Engineer: The target is a SnoaL-like protein from Pusillimonas noertemannii: MKRHTVQALEATLGHRLAIEELNAWVAHCLDHKTYQEMADAFTEDAVYISGPRALTGPEEIVQFFEQRRQKGGPRSTRHMGDGLRLQFSDDGRKAMGRSVWISYACNAEAPVDTLSAFMVADFEDSYVLQDDGMWRISERVIRPVFKNPEAAPAA

The starting nanobody, numbered sequentially along its chain, is: QVQLVESGGGLVQAGGSLRLSCAASGSDSNFFLMGWYRQAPGKQREVVATSNDDGDTYYADSVKGRFTISRDNDKNTVDLQMNNLKPEDTADYYCRAFPRPRRGGIDHYWGQGTQVTVSS

Analyst: All structures and binding effects here are computer predictions, not measurements.

Engineer: What happens with Phe98 to Gly and Ile106 to Asp, both in the binder's CDR3?

Analyst: Predicted binding is reduced. Phe98 originally lies against the target's Val47, Ile49 and Ala54, while Ile106 contacts target Glu139. No reliable pose emerges, but glycine presumably uncovers that hydrophobic patch, and aspartate may repel the glutamate. The starting nanobody remains the parent sequence.

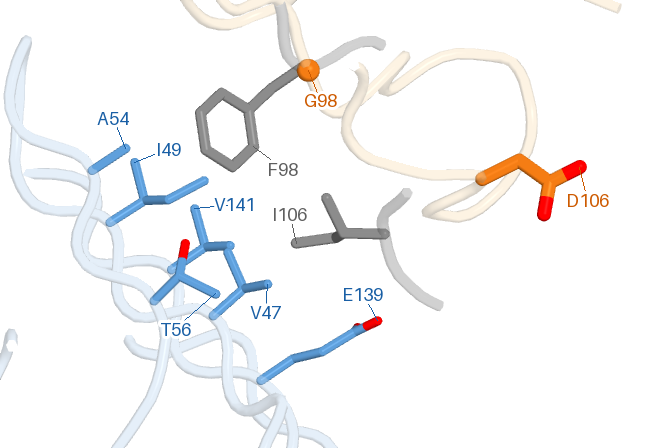
Phe98 to Gly and Ile106 to Asp are overlaid on the parent pose, with old side chains gray, new ones orange, and target residues including Val47, Ile49 and Glu139 blue. Dashes in these pictures mark polar contacts in a single prediction; some don't hold up in repeat predictions, and the text doesn't count them.

Engineer: How about Phe32 to Leu and Leu33 to Tyr in CDR1, with Phe98 to Tyr?

Analyst: This design underperforms in silico. In the parent sequence, Phe32 touches target Ile49, Leu33 meets target Pro52 and Ala54, and Phe98 covers the hydrophobic patch. The tyrosines may add too much bulk or polarity, though the new contacts cannot be assigned with confidence.

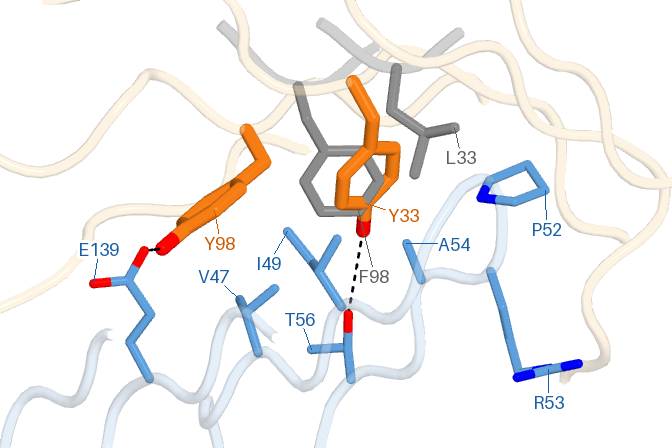
Leu33 to Tyr and Phe98 to Tyr appear with target Val47, Ile49, Pro52 and Ala54.

Engineer: And Phe32 to Leu paired with Asp54 to Gly in CDR2?

Analyst: Predicted binding is greatly improved, and this becomes the parent sequence. Leu32 keeps the contact with target Ile49 and adds Val141, so its branched side chain may fit these aliphatic strand residues better. Binder position 54 has no lasting contact before or after, but glycine could help by relaxing the loop. Either change may be responsible.

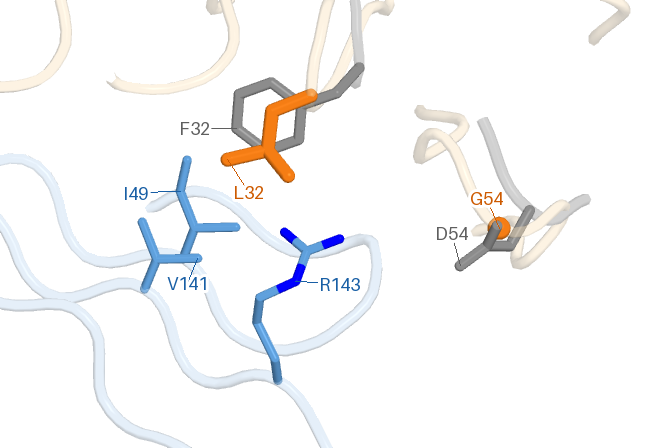
Phe32 to Leu and Asp54 to Gly are shown with target Ile49, Val141 and Arg143.

Engineer: What does Arg102 to Trp do in CDR3?

Analyst: It is computed to be favorable and is carried forward. Arginine only grazes target Met96, whereas tryptophan rests on target Val47 and Thr56, plausibly burying more surface. The pose shifts, bringing binder Leu33 against target Arg53 and binder Phe98 against target Thr56. Meanwhile, Leu32 leaves target Val141, and the hydrogen bonds from binder Arg96 and Ile106 disappear.

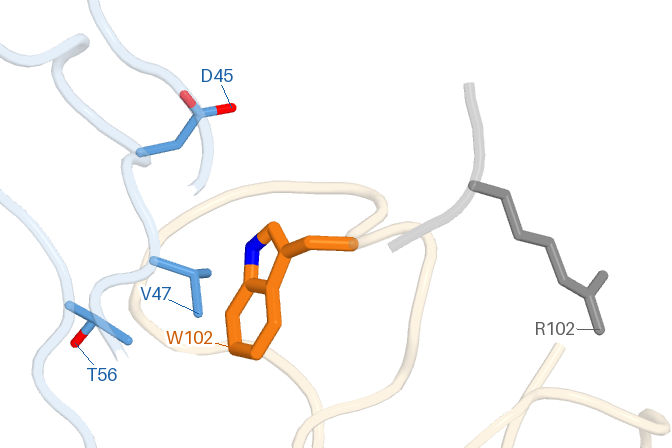
Arg102 to Trp is shown near target Asp45, Val47 and Thr56, with the old binder overlaid on the new pose.

Engineer: What comes of Leu33 to Lys, Tyr58 to Phe in CDR2, and Phe98 to Met?

Analyst: A much weaker binder is expected, and the changes are dropped. The pose differs: Lys33 leaves target Pro52 and Arg53, hydrogen-bonds to target Thr56 and the Ala54 backbone, and forms a salt bridge with target Glu60. Binder position 58 also moves off target Pro52 and Arg53, onto Glu59, Glu60 and Gln63, while Met98 retains only target Val47. The new polar contacts apparently cannot replace the lost packing.

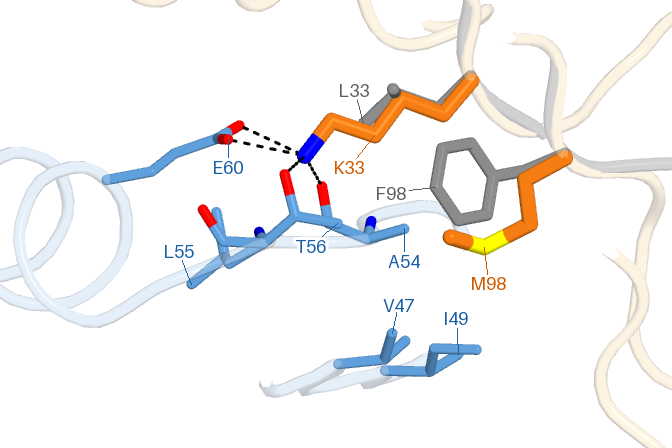
Leu33 to Lys and Phe98 to Met appear near target Val47, Ala54, Thr56 and Glu60, with the old binder overlaid on the new pose.

Engineer: What about Asp56 to Ser in CDR2, plus Pro101 to Asp and Gly105 to Thr in CDR3?

Analyst: The design outperforms the parent sequence in silico and replaces it. Ser56 touches target Pro52 as aspartate does, position 101 still has no stable partner, and position 105 trades a faint contact with target Asp45 for one with Glu139.

The benefit may be indirect. Hydrogen bonds return between binder Arg96 and target Thr56, and between the binder's Ile106 backbone and target Glu139. Binder Arg100 also escapes the like charges of target Arg98 and Arg143, although Trp102 loses target Val47.

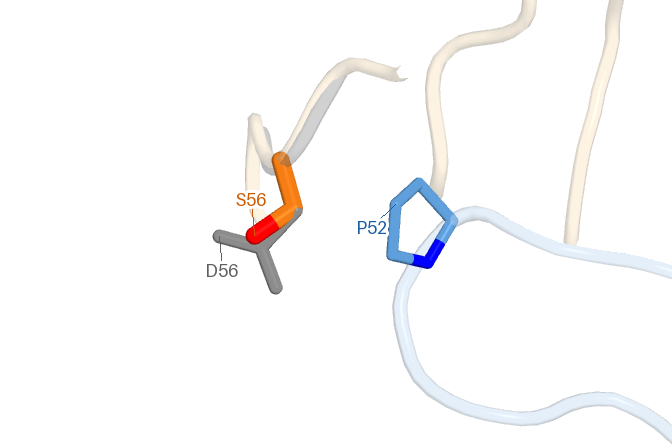
Asp56 to Ser is shown beside target Pro52.

Engineer: How does Thr105 to Asn compare?

Analyst: Predicted binding is essentially unchanged, so threonine stays. Both side chains merely brush target Glu139, which may explain the tolerance. Binder Arg100 again approaches target Arg98 and Arg143, suggesting that this proximity alone costs little.

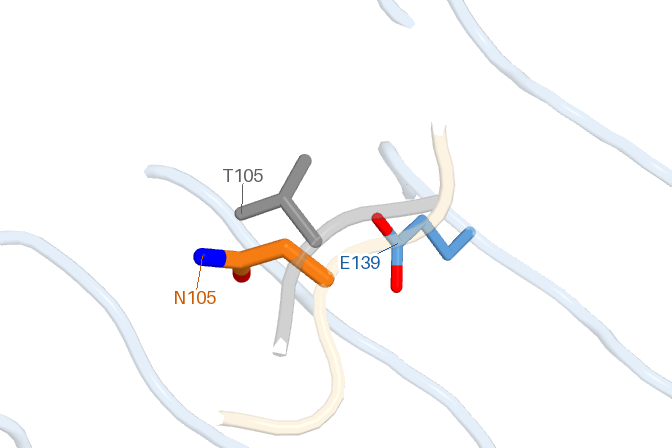
Thr105 to Asn appears next to target Glu139.

Engineer: What about Leu33 to Gly?

Analyst: Predicted binding is sharply reduced. Leu33 covers target Pro52, Arg53 and Ala54, where a loop joins a strand. With glycine, no dependable pose remains. Because the change is made alone, it suggests that this site needs a side chain to fill it.

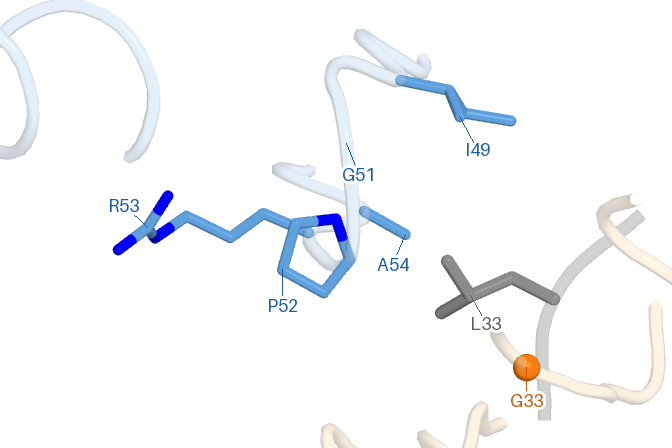
Leu33 to Gly is shown with target Pro52, Arg53 and Ala54.

Engineer: How do Thr50 to Ala, Asn52 to Tyr and Tyr58 to Ile fare in CDR2?

Analyst: Together they are computed to be highly unfavorable. Binder Thr50 and Asn52 hydrogen-bond to the target backbone at Pro52 and Gly51, respectively, and both bonds vanish. In a different pose, Ala50 has no lasting partner, Tyr52 only skims the surface, and Ile58 meets target Ile49, Pro52 and Ala54 while losing Arg53. The target loop probably prefers small polar partners for its backbone.

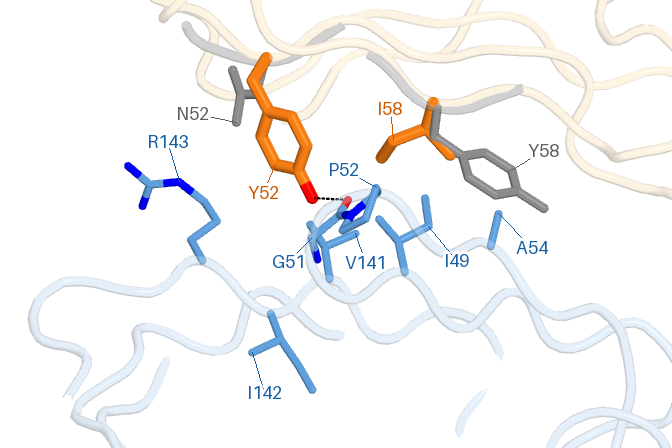
Asn52 to Tyr and Tyr58 to Ile appear near target Ile49, Gly51 and Pro52, with the old binder overlaid on the new pose.

Engineer: What about Leu33 to Trp with Asn52 to Ile?

Analyst: This design underperforms badly in silico. It cannot be placed reliably on the target. Tryptophan may crowd the space leucine occupies beside target Pro52, and isoleucine's side chain cannot reproduce asparagine's hydrogen bond to target Gly51.

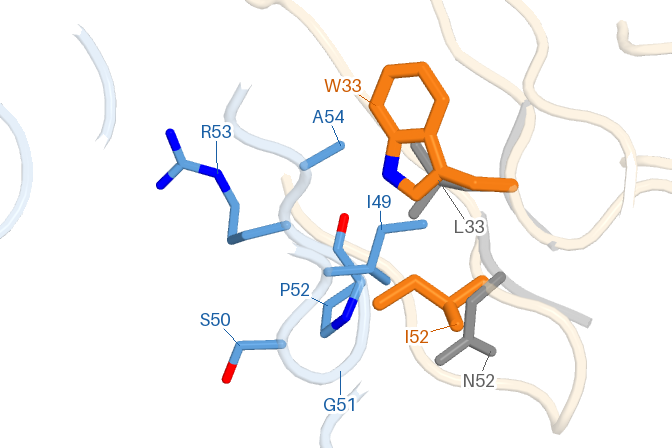
Leu33 to Trp and Asn52 to Ile are overlaid on the parent pose near target Gly51, Pro52 and Ala54.

Engineer: And Phe98 to Leu with Ile106 to Thr?

Analyst: Predicted binding is greatly reduced. In the parent sequence, Phe98 spans target Val47, Ile49, Ala54 and Thr56, and Ile106 lies against target Val47 and Glu139. The new pose is uncertain, but both replacements are smaller and likely cover these strands less fully.

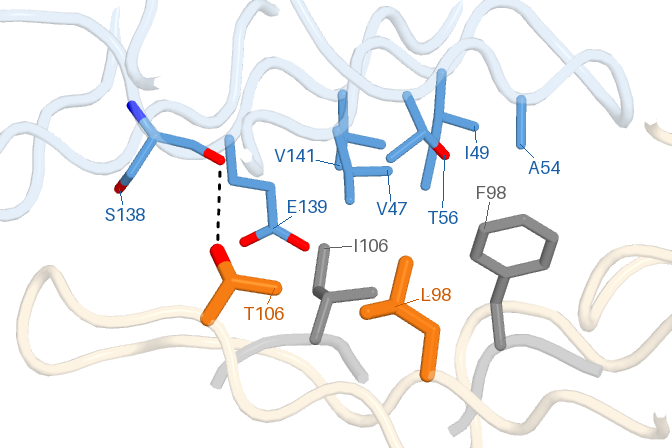
Phe98 to Leu and Ile106 to Thr are shown with target Val47, Ile49 and Glu139.

Engineer: What is the effect of Leu33 to Val, Asp53 to Met and Tyr58 to Glu?

Analyst: Predicted binding is about the same, so the parent sequence stays. Val33 keeps target Pro52 and Ala54 and exchanges Arg53 for Ile49. Met53 gives up aspartate's salt bridge to target Arg143, while Glu58 loses target Pro52 but forms a salt bridge with target Arg53. The gains and losses may cancel.

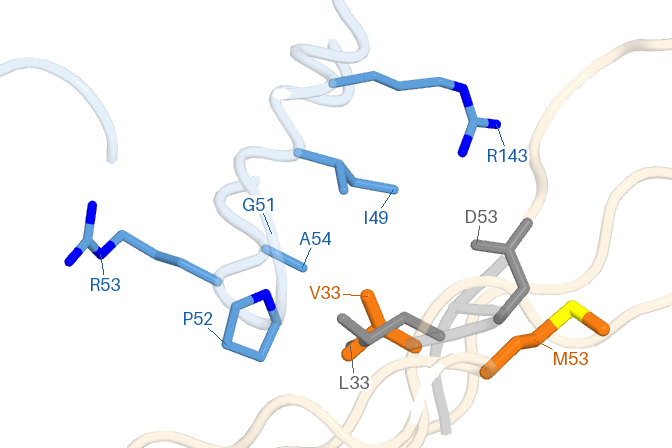
Leu33 to Val and Asp53 to Met appear with target Ile49, Pro52, Ala54 and Arg143.

Engineer: How about Leu33 to Thr and Tyr58 to Trp?

Analyst: That design is expected to be a far weaker binder. Both original residues lean on target Pro52 and Arg53, and their replacements yield no trustworthy pose. Threonine resembles valine in size, so its polarity could be the problem, as could tryptophan's bulk.

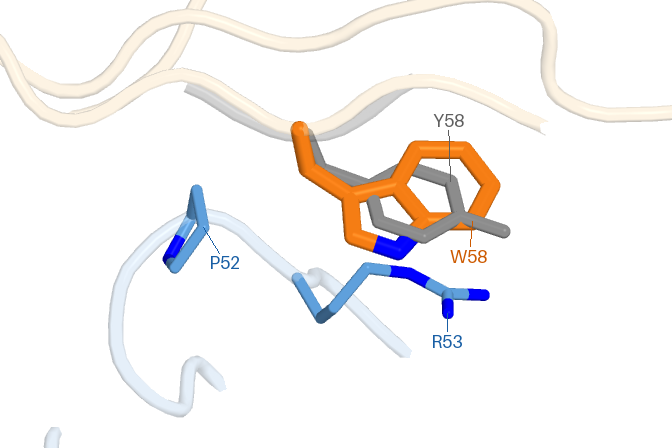
Tyr58 to Trp is overlaid on the parent pose beside target Pro52 and Arg53.

Engineer: What happens with Leu32 to Ile, Ser56 to Tyr and Ile106 to Ser?

Analyst: The combination is computed to be strongly unfavorable. Ile32 keeps target Ile49 and adds Val141, and Tyr56 still touches target Pro52. Ser106 retains target Val47 but loses Glu139, bonding to the target's Ser138 backbone instead. That loss is a plausible cause, though the other changes may contribute.

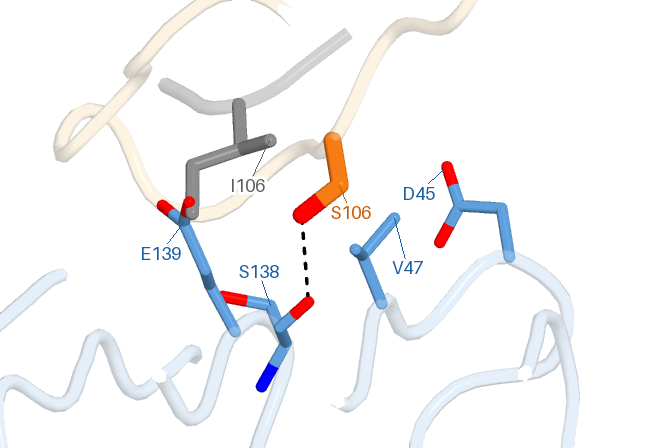
Ile106 to Ser appears near target Val47, Ser138 and Glu139, with the old binder overlaid on the new pose.

Engineer: And Leu33 to Val, Tyr58 to Lys and, in CDR3, His108 to Trp?

Analyst: It underperforms by a wide margin in silico. The binder sits differently, with position 108 moving from target Thr56 to Val47, Ile49 and Glu139. Val33 touches only target Ile49, and position 58 abandons target Pro52 and Arg53 for Asp45 and Thr56. Since valine is tolerated in another design, repulsion between lysine and target Arg53, or the larger ring at 108, seems the likelier cause.

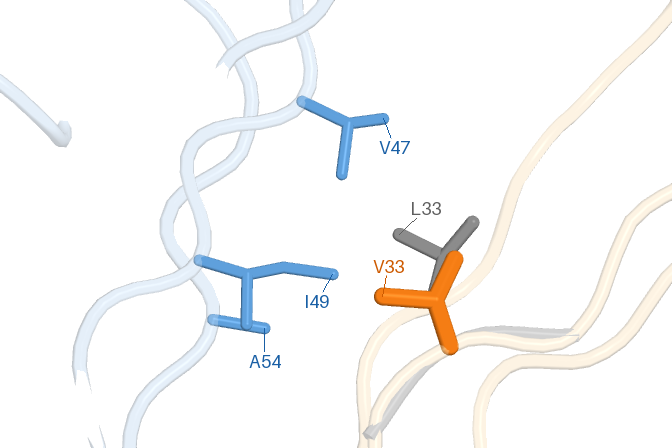
Leu33 to Val appears near target Val47, Ile49 and Ala54, with the old binder overlaid on the new pose.

Engineer: What does Leu33 to Phe do alone?

Analyst: Predicted binding is reduced. Phenylalanine touches target Pro52, Arg53 and Ala54 just as leucine does, so the contacts do not explain the difference.

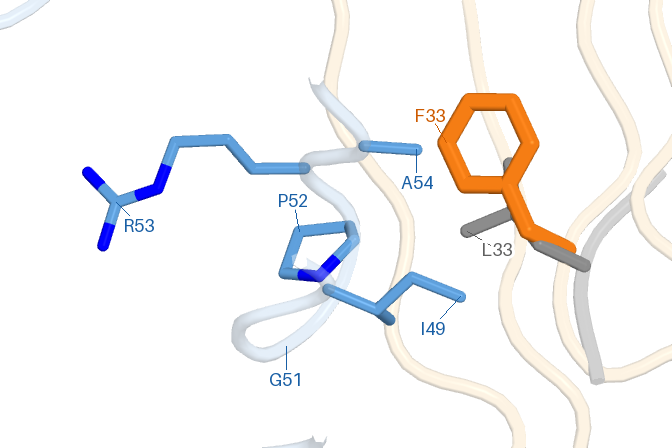
Leu33 to Phe is shown with target Pro52, Arg53 and Ala54.

Engineer: What about Tyr58 to Ile, Phe98 to Arg and Ile106 to Glu?

Analyst: A much weaker binder is expected, with no credible pose. The tyrosine ring against target Pro52 and Arg53 is gone, and charges replace the nonpolar side chains over target Val47. Burying those charges is probably costly, and Glu106 may repel target Glu139.

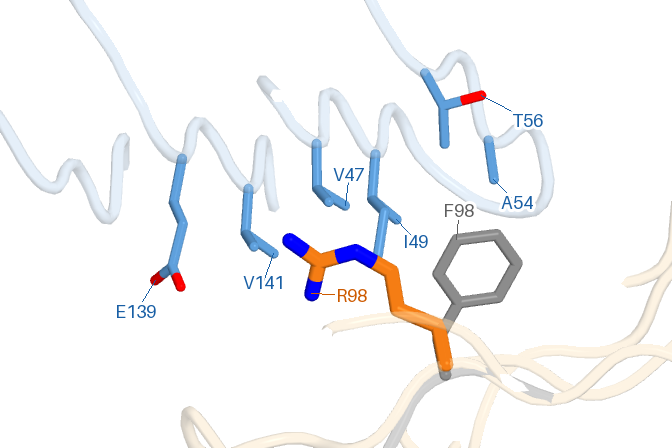
Phe98 to Arg is overlaid on the parent pose near target Val47, Ile49, Ala54 and Thr56.

Engineer: Which design is best overall?

Analyst: The one carrying Phe32 to Leu, Asp54 to Gly, Asp56 to Ser, Pro101 to Asp, Arg102 to Trp and Gly105 to Thr. It far outperforms the starting nanobody in silico, with a confidently predicted interface: QVQLVESGGGLVQAGGSLRLSCAASGSDSNFLLMGWYRQAPGKQREVVATSNDGGSTYYADSVKGRFTISRDNDKNTVDLQMNNLKPEDTADYYCRAFPRDWRGTIDHYWGQGTQVTVSS

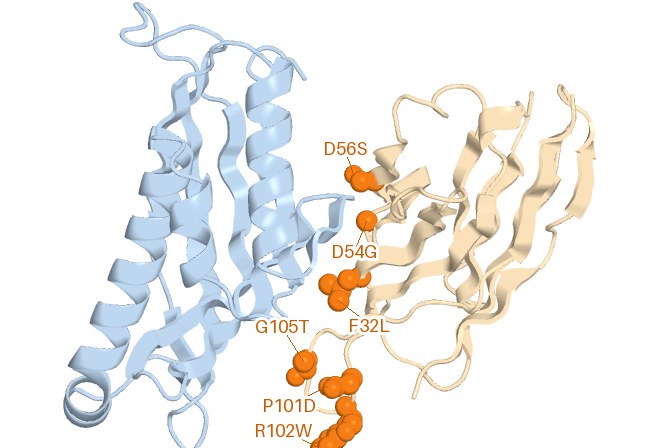
The whole complex shows the target in pale blue and the binder in pale orange, with changed side chains as orange spheres.

Engineer: What does this target want from a binder?

Analyst: The predictions favor nonpolar cover for the target's Val47, Ile49, Pro52 and Ala54, supplied by binder Leu32, Phe98, Ile106 and a medium-sized aliphatic residue at 33. Tryptophan is preferred over arginine at 102. Around the target's Gly51 and Pro52, they favor small hydrogen-bonding side chains at binder positions 50 and 52, with Tyr58 alongside, though glutamate there is tolerated in one combination. Binder Arg96 bonds to target Thr56, binder Asp53 pairs with target Arg143, and binder Arg100 pairs with target Glu124 and Glu139.

The predictions disfavor glycine or an aromatic ring at binder position 33. On the evidence of combined changes, they also disfavor polar residues there, smaller or charged residues at 98 and 106, and losing CDR2's hydrogen bonds to the target backbone.